Designing an antibody Fv against a Nocardia DUF1876 protein

The binder covers a patch of the Nocardia DUF1876 domain-containing protein where a helix lies beside a strand, flanked by loops and mixing hydrophobic, polar and charged side chains.

Target: MTIDADAFLATRRLRIGDSDVHVTIGVPHRRGSTEDVQYCCNIAIDGLSTDPVRLQAISPSVGQTLEIALSAVTQRLDVGVNDFLADAHLGSPARTR

Starting Fv: VH: EVQLVESGGGLVKPGGSLRLSCAASGFRFSNNSMHWVRQTPEKRLEWVATITILSMYKYFPDSVKGRFTISRDNAKNSLYLQMNSLRAEDTAVYYCARLPAGQHLNEENIEHVWGQGTTVTVSS VL: DIVMTQTPLSLSVTPGQPASISCKSSQRLWLNNGGDALNWYLQKPGQSPQLLIYYLLNRESGVPDRFSGSGSGTDFTLKISRVEAEDVGVYYCMQTLWYEITFGGGTKVEIK

Structure prediction before any mutation:
Amino acid sequence: MTIDADAFLATRRLRIGDSDVHVTIGVPHRRGSTEDVQYCCNIAIDGLSTDPVRLQAISPSVGQTLEIALSAVTQRLDVGVNDFLADAHLGSPARTR
Amino acid sequence: EVQLVESGGGLVKPGGSLRLSCAASGFRFSNNSMHWVRQTPEKRLEWVATITILSMYKYFPDSVKGRFTISRDNAKNSLYLQMNSLRAEDTAVYYCARLPAGQHLNEENIEHVWGQGTTVTVSS
Amino acid sequence: DIVMTQTPLSLSVTPGQPASISCKSSQRLWLNNGGDALNWYLQKPGQSPQLLIYYLLNRESGVPDRFSGSGSGTDFTLKISRVEAEDVGVYYCMQTLWYEITFGGGTKVEIK
């Protein structure tokens, strides 16, 4: 399966101190051979520092990969999962309307 | 400092029940999958339960499936193992652990953390 | 289940001599990023297991460089280049590829 470069599952903008931070959690995609199935989820955090953060979560399932992505993002931002999700936008906002 | 502290172990008769607790501190507990691992008197290490970050998935080996349940209370930074229908072979030291099983990032390592263990003895 | 077979069961070593412990898995443990989900632990008497090596090759912070991991496919090795008295205990390999965790049977290392 080929993943569109603009496709993402969730995005959030938030303010941390005086910084505007933008977080993107990509749609998990299948990687590897047919015998060694892995799902990968690309994560982008911009605006937290001068260097962008790019992570990839890896797991045997789509749901577990998303849980890992939420864990990685919320740890990096030092926020709770429920607080992060409360203002997150689902889907690809740049592609709607 | 990252810590895991188990409690609730004790002596119980076969067929009995026991509930273990694990208090976590020094990390954001709600953001981590958690595990129970036991060490038998023969010094073998055996995994017994996993609960994922949002409690969406729970995993058990066949040896305890249907008898043990795992739960977490993220507001209290606590992990639980409910053990029912206990057998003599369940006698072990039970560890609470944070491990990277099924949780892989390409640039970061999930720190391995073990508690000090709590002893469960199942005998007549 | 992924079966982990660890050899030898015990090892008696003269101080300053090398030691090698083998662990074999019933299937590959590699991750898409090129690493293997294979870890090595030491349990000293009276203590909880302590991590030595994670993801096949990486030493945990504070672990001396005389410990090294290696392997490919399903065959993995922990090497201790010069065994010291403080290295006594039981060594375990542990696979963490998916949520089902399995351990090798352990290798007791003693000083002659």

Structures and changes in binding alike are predicted by computation, and none has been measured. Binder residues carry VH or VL, unmarked residues are the target's, and numbering is sequential along each chain. Each step makes swaps in the baseline, the best design so far.

Problem 1. What do VH p.Tyr57Asn and VH p.Gln103Tyr do together?

Solution. Predicted binding is about the same, and the baseline stands. In CDR-H2, VH Asn57 trades packing against Gly63 and Gln64 for a hydrogen bond to Glu67. In CDR-H3, VH Tyr103 still meets Ile68 and adds a hydrogen bond to Ser71. Gains and losses may cancel.

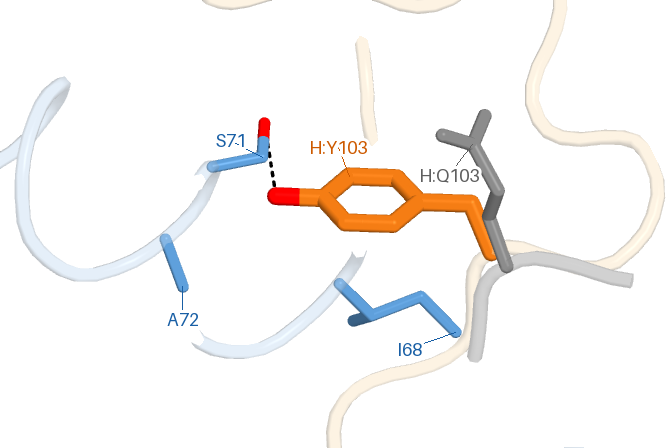
VH p.Gln103Tyr, old side chain gray and new orange, with target Ile68, Ser71 and Ala72 in blue. Here and below, any dashes link polar atoms that lie close in one sampled model; the text counts only contacts that most of the models share.

Problem 2. How do VH p.Asn31His, VL p.Leu31Thr and VL p.Tyr99Trp fare?

Solution. The variant is expected to be a weaker binder and is dropped. In the baseline, VH Asn31 hydrogen-bonds to Ser71 and Thr74, VL Leu31 grazes Gln38, and VL Tyr99 rests against Gln64. The variant cannot be placed reliably, so the cause is unclear.

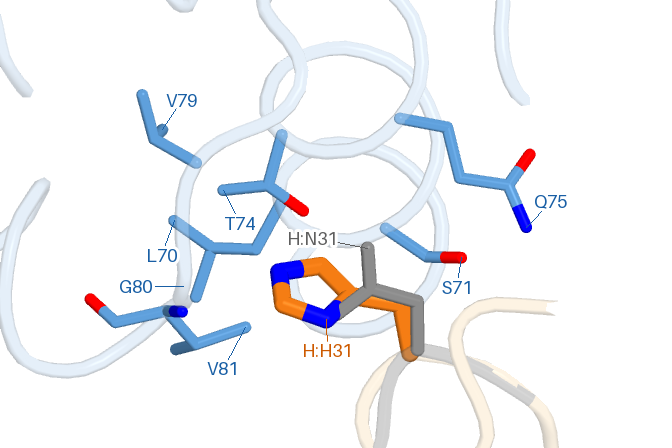
VH p.Asn31His, overlaid on the earlier pose, near Ser71, Thr74 and Val79.

Problem 3. What follows from VH p.Leu54Lys with VH p.His104Leu?

Solution. A far weaker binder is expected, and neither swap is kept. VH Leu54 lightly brushes Glu67, Leu70 and Val81, while VH His104 lies against Ile58 and pairs with its backbone. Lysine may suit that partly hydrophobic spot poorly, but no dependable structure supports blaming either swap.

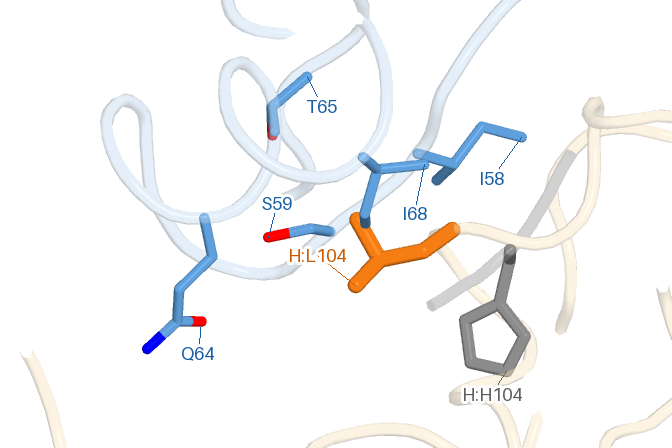
VH p.His104Leu, overlaid on the earlier pose, near Ile58, Ser59 and Ile68.

Problem 4. What about VH p.Leu54Arg with VL p.Trp98Phe?

Solution. This pair is expected to give a weaker binder and is discarded. It puts a long, charged side chain at VH 54 and shrinks the CDR-L3 ring that covers Gln38, Ser59 and Pro60. Either could matter, as the new contacts are uncertain.

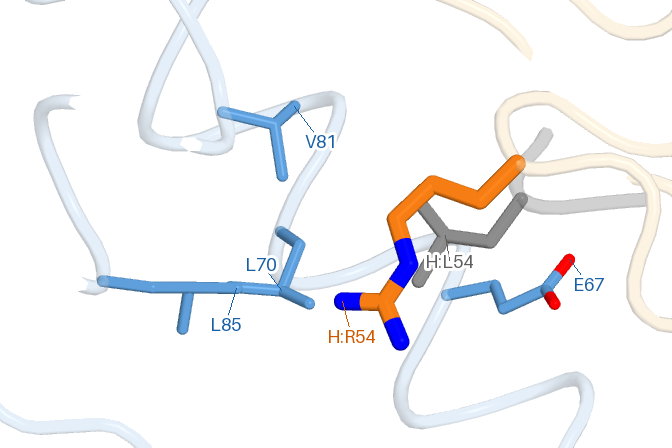
VH p.Leu54Arg, overlaid on the earlier pose, near Glu67, Leu70, Val81 and Leu85.

Problem 5. Where do VH p.Tyr57Ile, VH p.Tyr59Phe and VH p.Asn106Arg lead?

Solution. The prediction is a weaker binder, so the baseline holds. The swaps remove the VH Tyr57 ring beside Gly63 and Gln64, the VH Tyr59 hydroxyl bonded to Gln64, and the VH Asn106 side chain bonded to Gln56. The modelled complex is too uncertain to separate these effects.

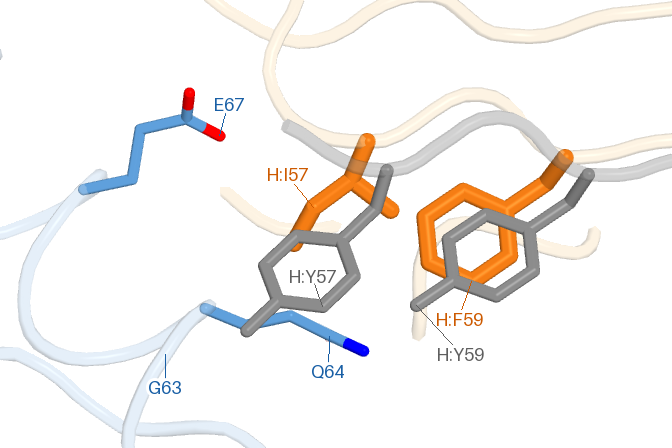
VH p.Tyr57Ile and VH p.Tyr59Phe with Gly63, Gln64 and Glu67.

Problem 6. How does the design respond to VH p.Asn106Pro and VH p.Glu108Tyr?

Solution. It is expected to be a comparable binder, and the swaps are left behind. VH Pro106, unable to donate hydrogen bonds, loses the hold on Gln56. VH Tyr108 replaces a salt bridge to Arg76 with packing, and VH Leu105 leaves Ala72. The contacts do not explain why these losses cost so little.

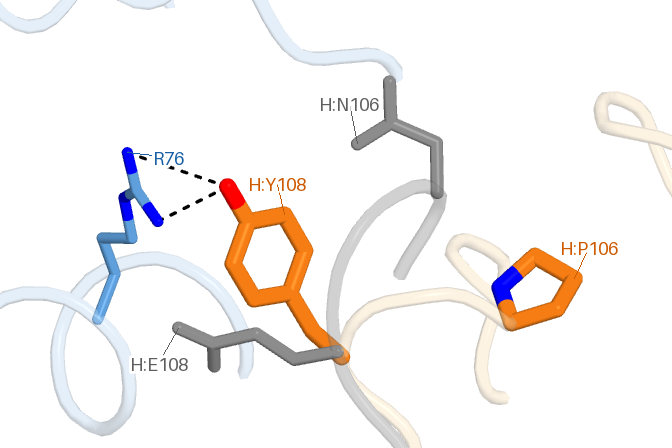
VH p.Asn106Pro and VH p.Glu108Tyr near Arg76, with the old binder overlaid on the new pose.

Problem 7. What comes of VH p.Ser30Glu, VH p.Gln103Val and VL p.Trp30Phe?

Solution. The result is expected to be a stronger binder and becomes the baseline. In CDR-H1, VH Glu30 reaches Gly80 and Val81, where serine has no lasting contact. VH Val103 loosens the contact with Ile68, and VL Phe30 keeps its backbone bond to Gln38. Glutamate's reach may help, though no swap is isolated.

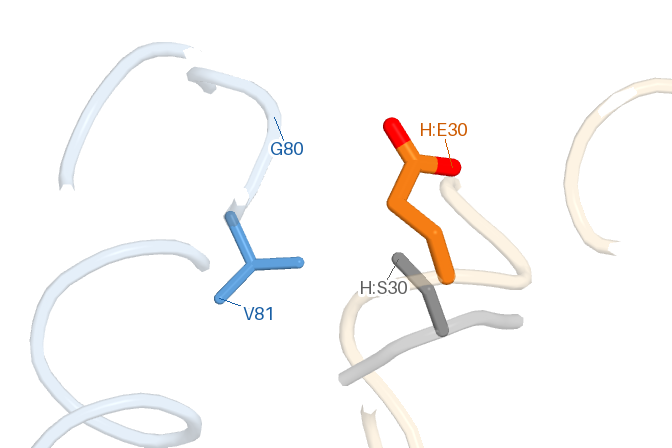
VH p.Ser30Glu beside Gly80 and Val81.

Problem 8. What happens when VH p.Asn106Pro accompanies VH p.Glu108Leu?

Solution. Expected binding hardly moves, so the baseline stays. VH Pro106 again loses Gln56. VH Leu108 gives up the Arg76 salt bridge, keeps Leu55 and takes over Ala72 from VH Leu105. VH His104 gains a bond to Ile58, perhaps offset by CDR-H1 losses at Thr74 and Gly80.

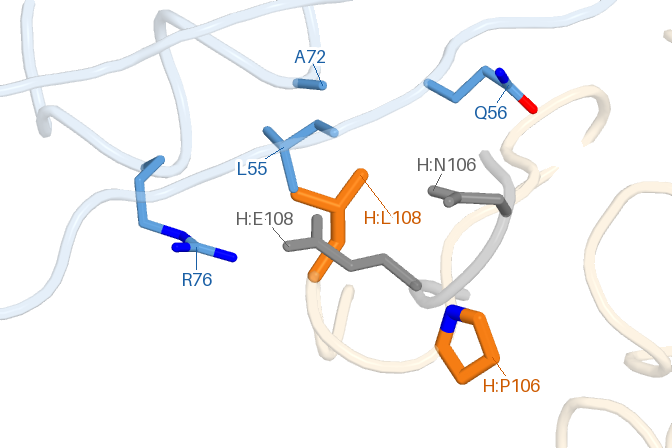
VH p.Glu108Leu and VH p.Asn106Pro with Leu55, Gln56, Ala72 and Arg76.

Problem 9. What is the effect of VH p.Arg28Tyr, VH p.Leu54Thr and VH p.Val103Leu?

Solution. A similar binder is expected, and nothing carries forward. VH Tyr28 lies along Asp78 to Gly80 but lacks arginine's salt bridge and hydrogen bond to Asp78. VH Thr54 bonds to Glu67, and VH Leu103 sits against Ile68. These gains may only balance the losses, which again include CDR-H1 contacts with Thr74 and Gly80.

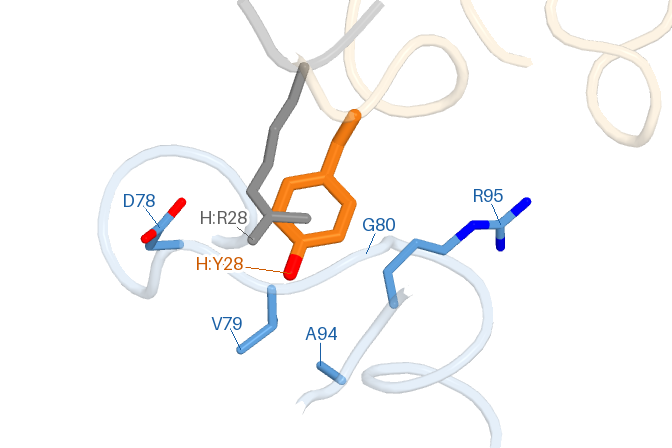
VH p.Arg28Tyr beside Asp78, Val79 and Gly80.

Problem 10. How does VH p.Tyr57Asn combine with VH p.Glu108Leu?

Solution. Together they are expected to make a stronger binder, the new baseline. At VH 57, a hydrogen bond moves from the Gly63 backbone to Glu67. VH Leu108 packs against Ala72 and Arg76 in place of the salt bridge. Neighbours shift too: VH Ile53 gains Val81, while VH Tyr59 loses its bond to Gln64. Each swap also appears in a neutral step, so context seems to matter.

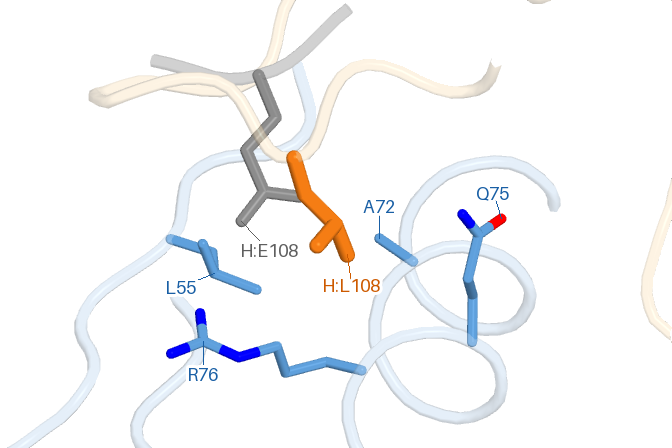
VH p.Glu108Leu among Leu55, Ala72, Gln75 and Arg76.

Problem 11. What do VH p.Glu30Leu and VH p.Leu54Val yield?

Solution. This design is expected to be a far weaker binder and is set aside. In the baseline, VH Glu30 meets Gly80 and Val81, and VH Leu54 meets Val81 and Leu85. Changing both may disturb the fit around Val81, though the variant has no trustworthy placement.

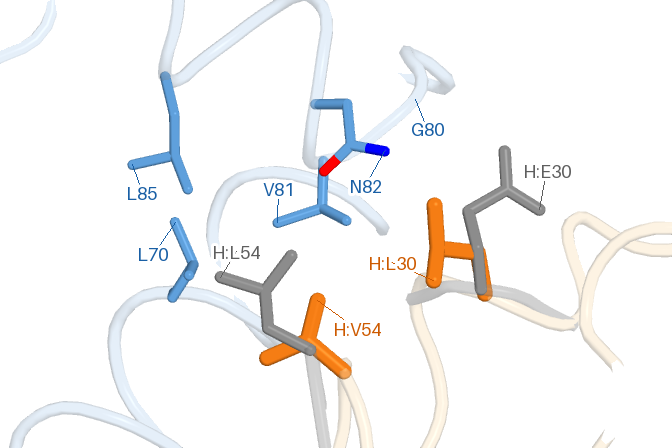
VH p.Leu54Val and VH p.Glu30Leu near Gly80, Val81 and Leu85.

Problem 12. How do VH p.Pro100Gln and VH p.His104Leu perform?

Solution. A stronger binder is expected, and both join the baseline. VH His104 by now only skims Gln56, Ala57 and Ala72, whereas leucine settles against both alanines, plausibly suiting their nonpolar surface. VH Gln100 grazes Ile68, where proline makes no stable contact. The result in step 3 may therefore reflect its lysine or a different loop arrangement.

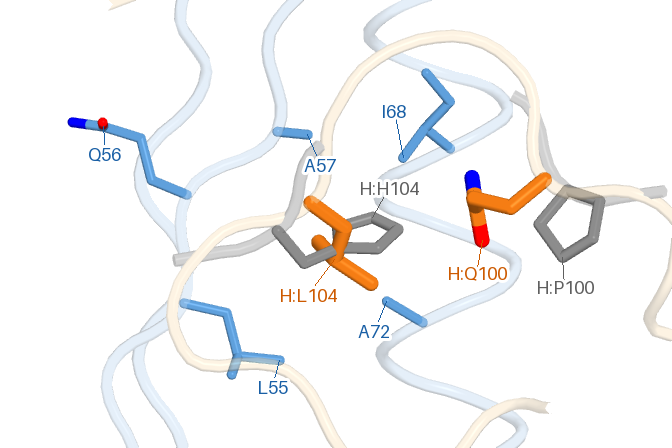
VH p.His104Leu and VH p.Pro100Gln with Ala57, Ile68 and Ala72.

Problem 13. What results from VH p.Asn31Trp and VH p.Ala101Tyr?

Solution. The expectation is a far weaker binder, leaving the baseline in place. VH Trp31 packs against Thr74, Gln75 and Val79 but loses asparagine's bonds to the Val79 and Val81 backbone. VH Arg28 and VH Glu30 also lose contacts, suggesting that the large ring disrupts this region. VH Tyr101 gains contacts with Gln64 and Glu67, but its own effect is unknown.

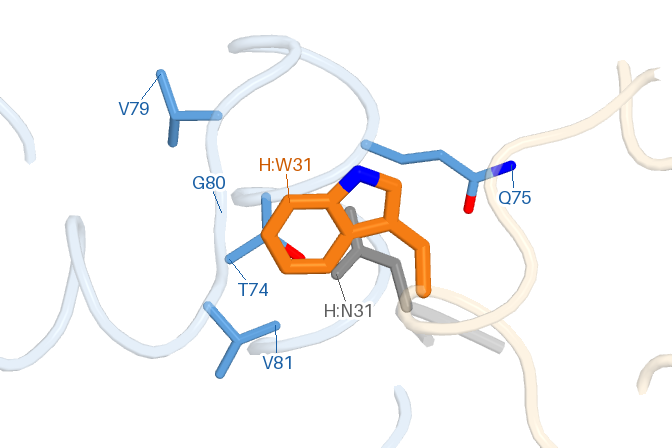
VH p.Asn31Trp near Thr74, Gln75, Val79 and Val81.

Problem 14. What about VH p.Val103Leu, VH p.Leu104Ile and VL p.Asn32Leu?

Solution. Predicted binding stays about level, and the baseline is retained. VH Leu103 keeps the backbone pairing with Ile58 and adds packing there. VH Ile104 adds Ile68 to the two alanines, and VL Leu32 engages Arg31 and Gln38. The extra contacts bring no evident benefit.

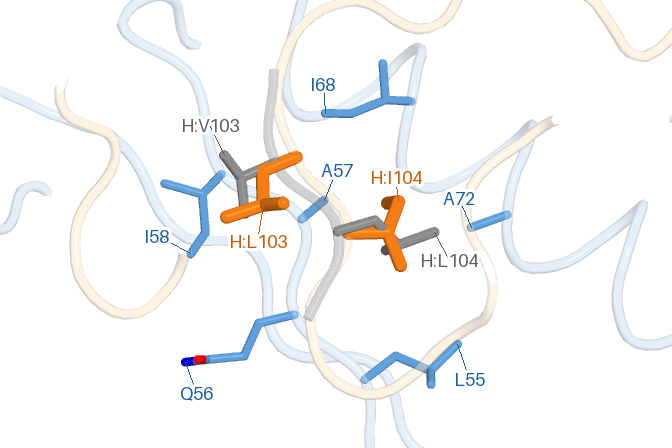
VH p.Leu104Ile and VH p.Val103Leu with Ala57, Ile58, Ile68 and Ala72.

Problem 15. What follows from VH p.Ala101Phe with VL p.Asp36Tyr?

Solution. The variant is expected to be a stronger binder, and both swaps are kept. VH Phe101 packs against Ile68, which alanine scarcely reaches, and VL Asn32 regains a backbone bond to Gln38. VL 36 has no lasting target contact before or after. Covering hydrophobic Ile68 may help, but an indirect contribution from VL Tyr36 remains possible.

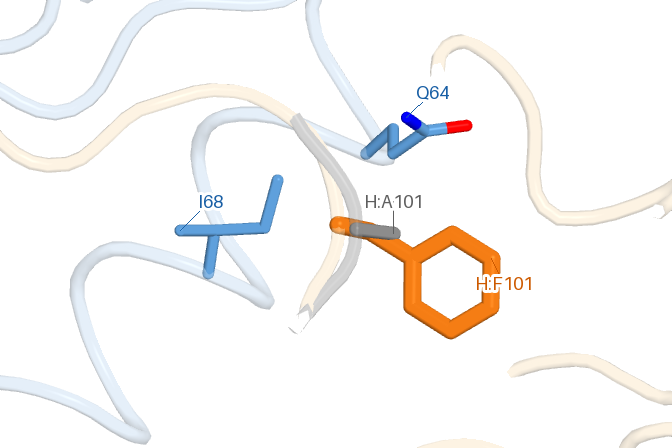
VH p.Ala101Phe beside Gln64 and Ile68.

The best design combines the swaps of steps 7, 10, 12 and 15. It has a confidently modelled interface and is expected to be a far stronger binder than the start.

Final Fv: VH: EVQLVESGGGLVKPGGSLRLSCAASGFRFENNSMHWVRQTPEKRLEWVATITILSMNKYFPDSVKGRFTISRDNAKNSLYLQMNSLRAEDTAVYYCARLQFGVLLNELNIEHVWGQGTTVTVSS VL: DIVMTQTPLSLSVTPGQPASISCKSSQRLFLNNGGYALNWYLQKPGQSPQLLIYYLLNRESGVPDRFSGSGSGTDFTLKISRVEAEDVGVYYCMQTLWYEITFGGGTKVEIK

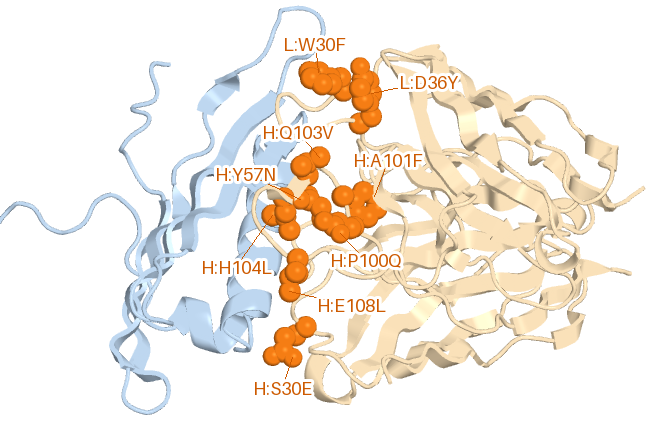
The final complex, target pale blue and binder pale orange, with side chains that differ from the start as orange spheres.

The predictions favor a hydrophobic CDR-H3 centre, with VH Phe101 on Ile68 and leucine or isoleucine at VH 104 across Ala57, Ile68 and Ala72. Alongside, VH Val103 and VH Leu105 pair with the strand backbone at Ile58 and Gln56. Around Val81, they favor long VH Glu30, small polar VH Asn31, and aliphatic VH Ile53 and VH Leu54.

Polar partners complete the site. VH Thr52, VH Asn57 and VL Tyr99 hydrogen-bond to Glu67, while salt bridges join VH Arg28 to Asp78, VH Glu107 to Arg76 and VL Arg28 to Asp36. Aromatic VL Trp98 covers Pro60 and Ser61.

The predictions disfavor designs with rings at VH 31, or with lysine, arginine or valine at VH 54. Those swaps always come with others, so these cautions are inferences.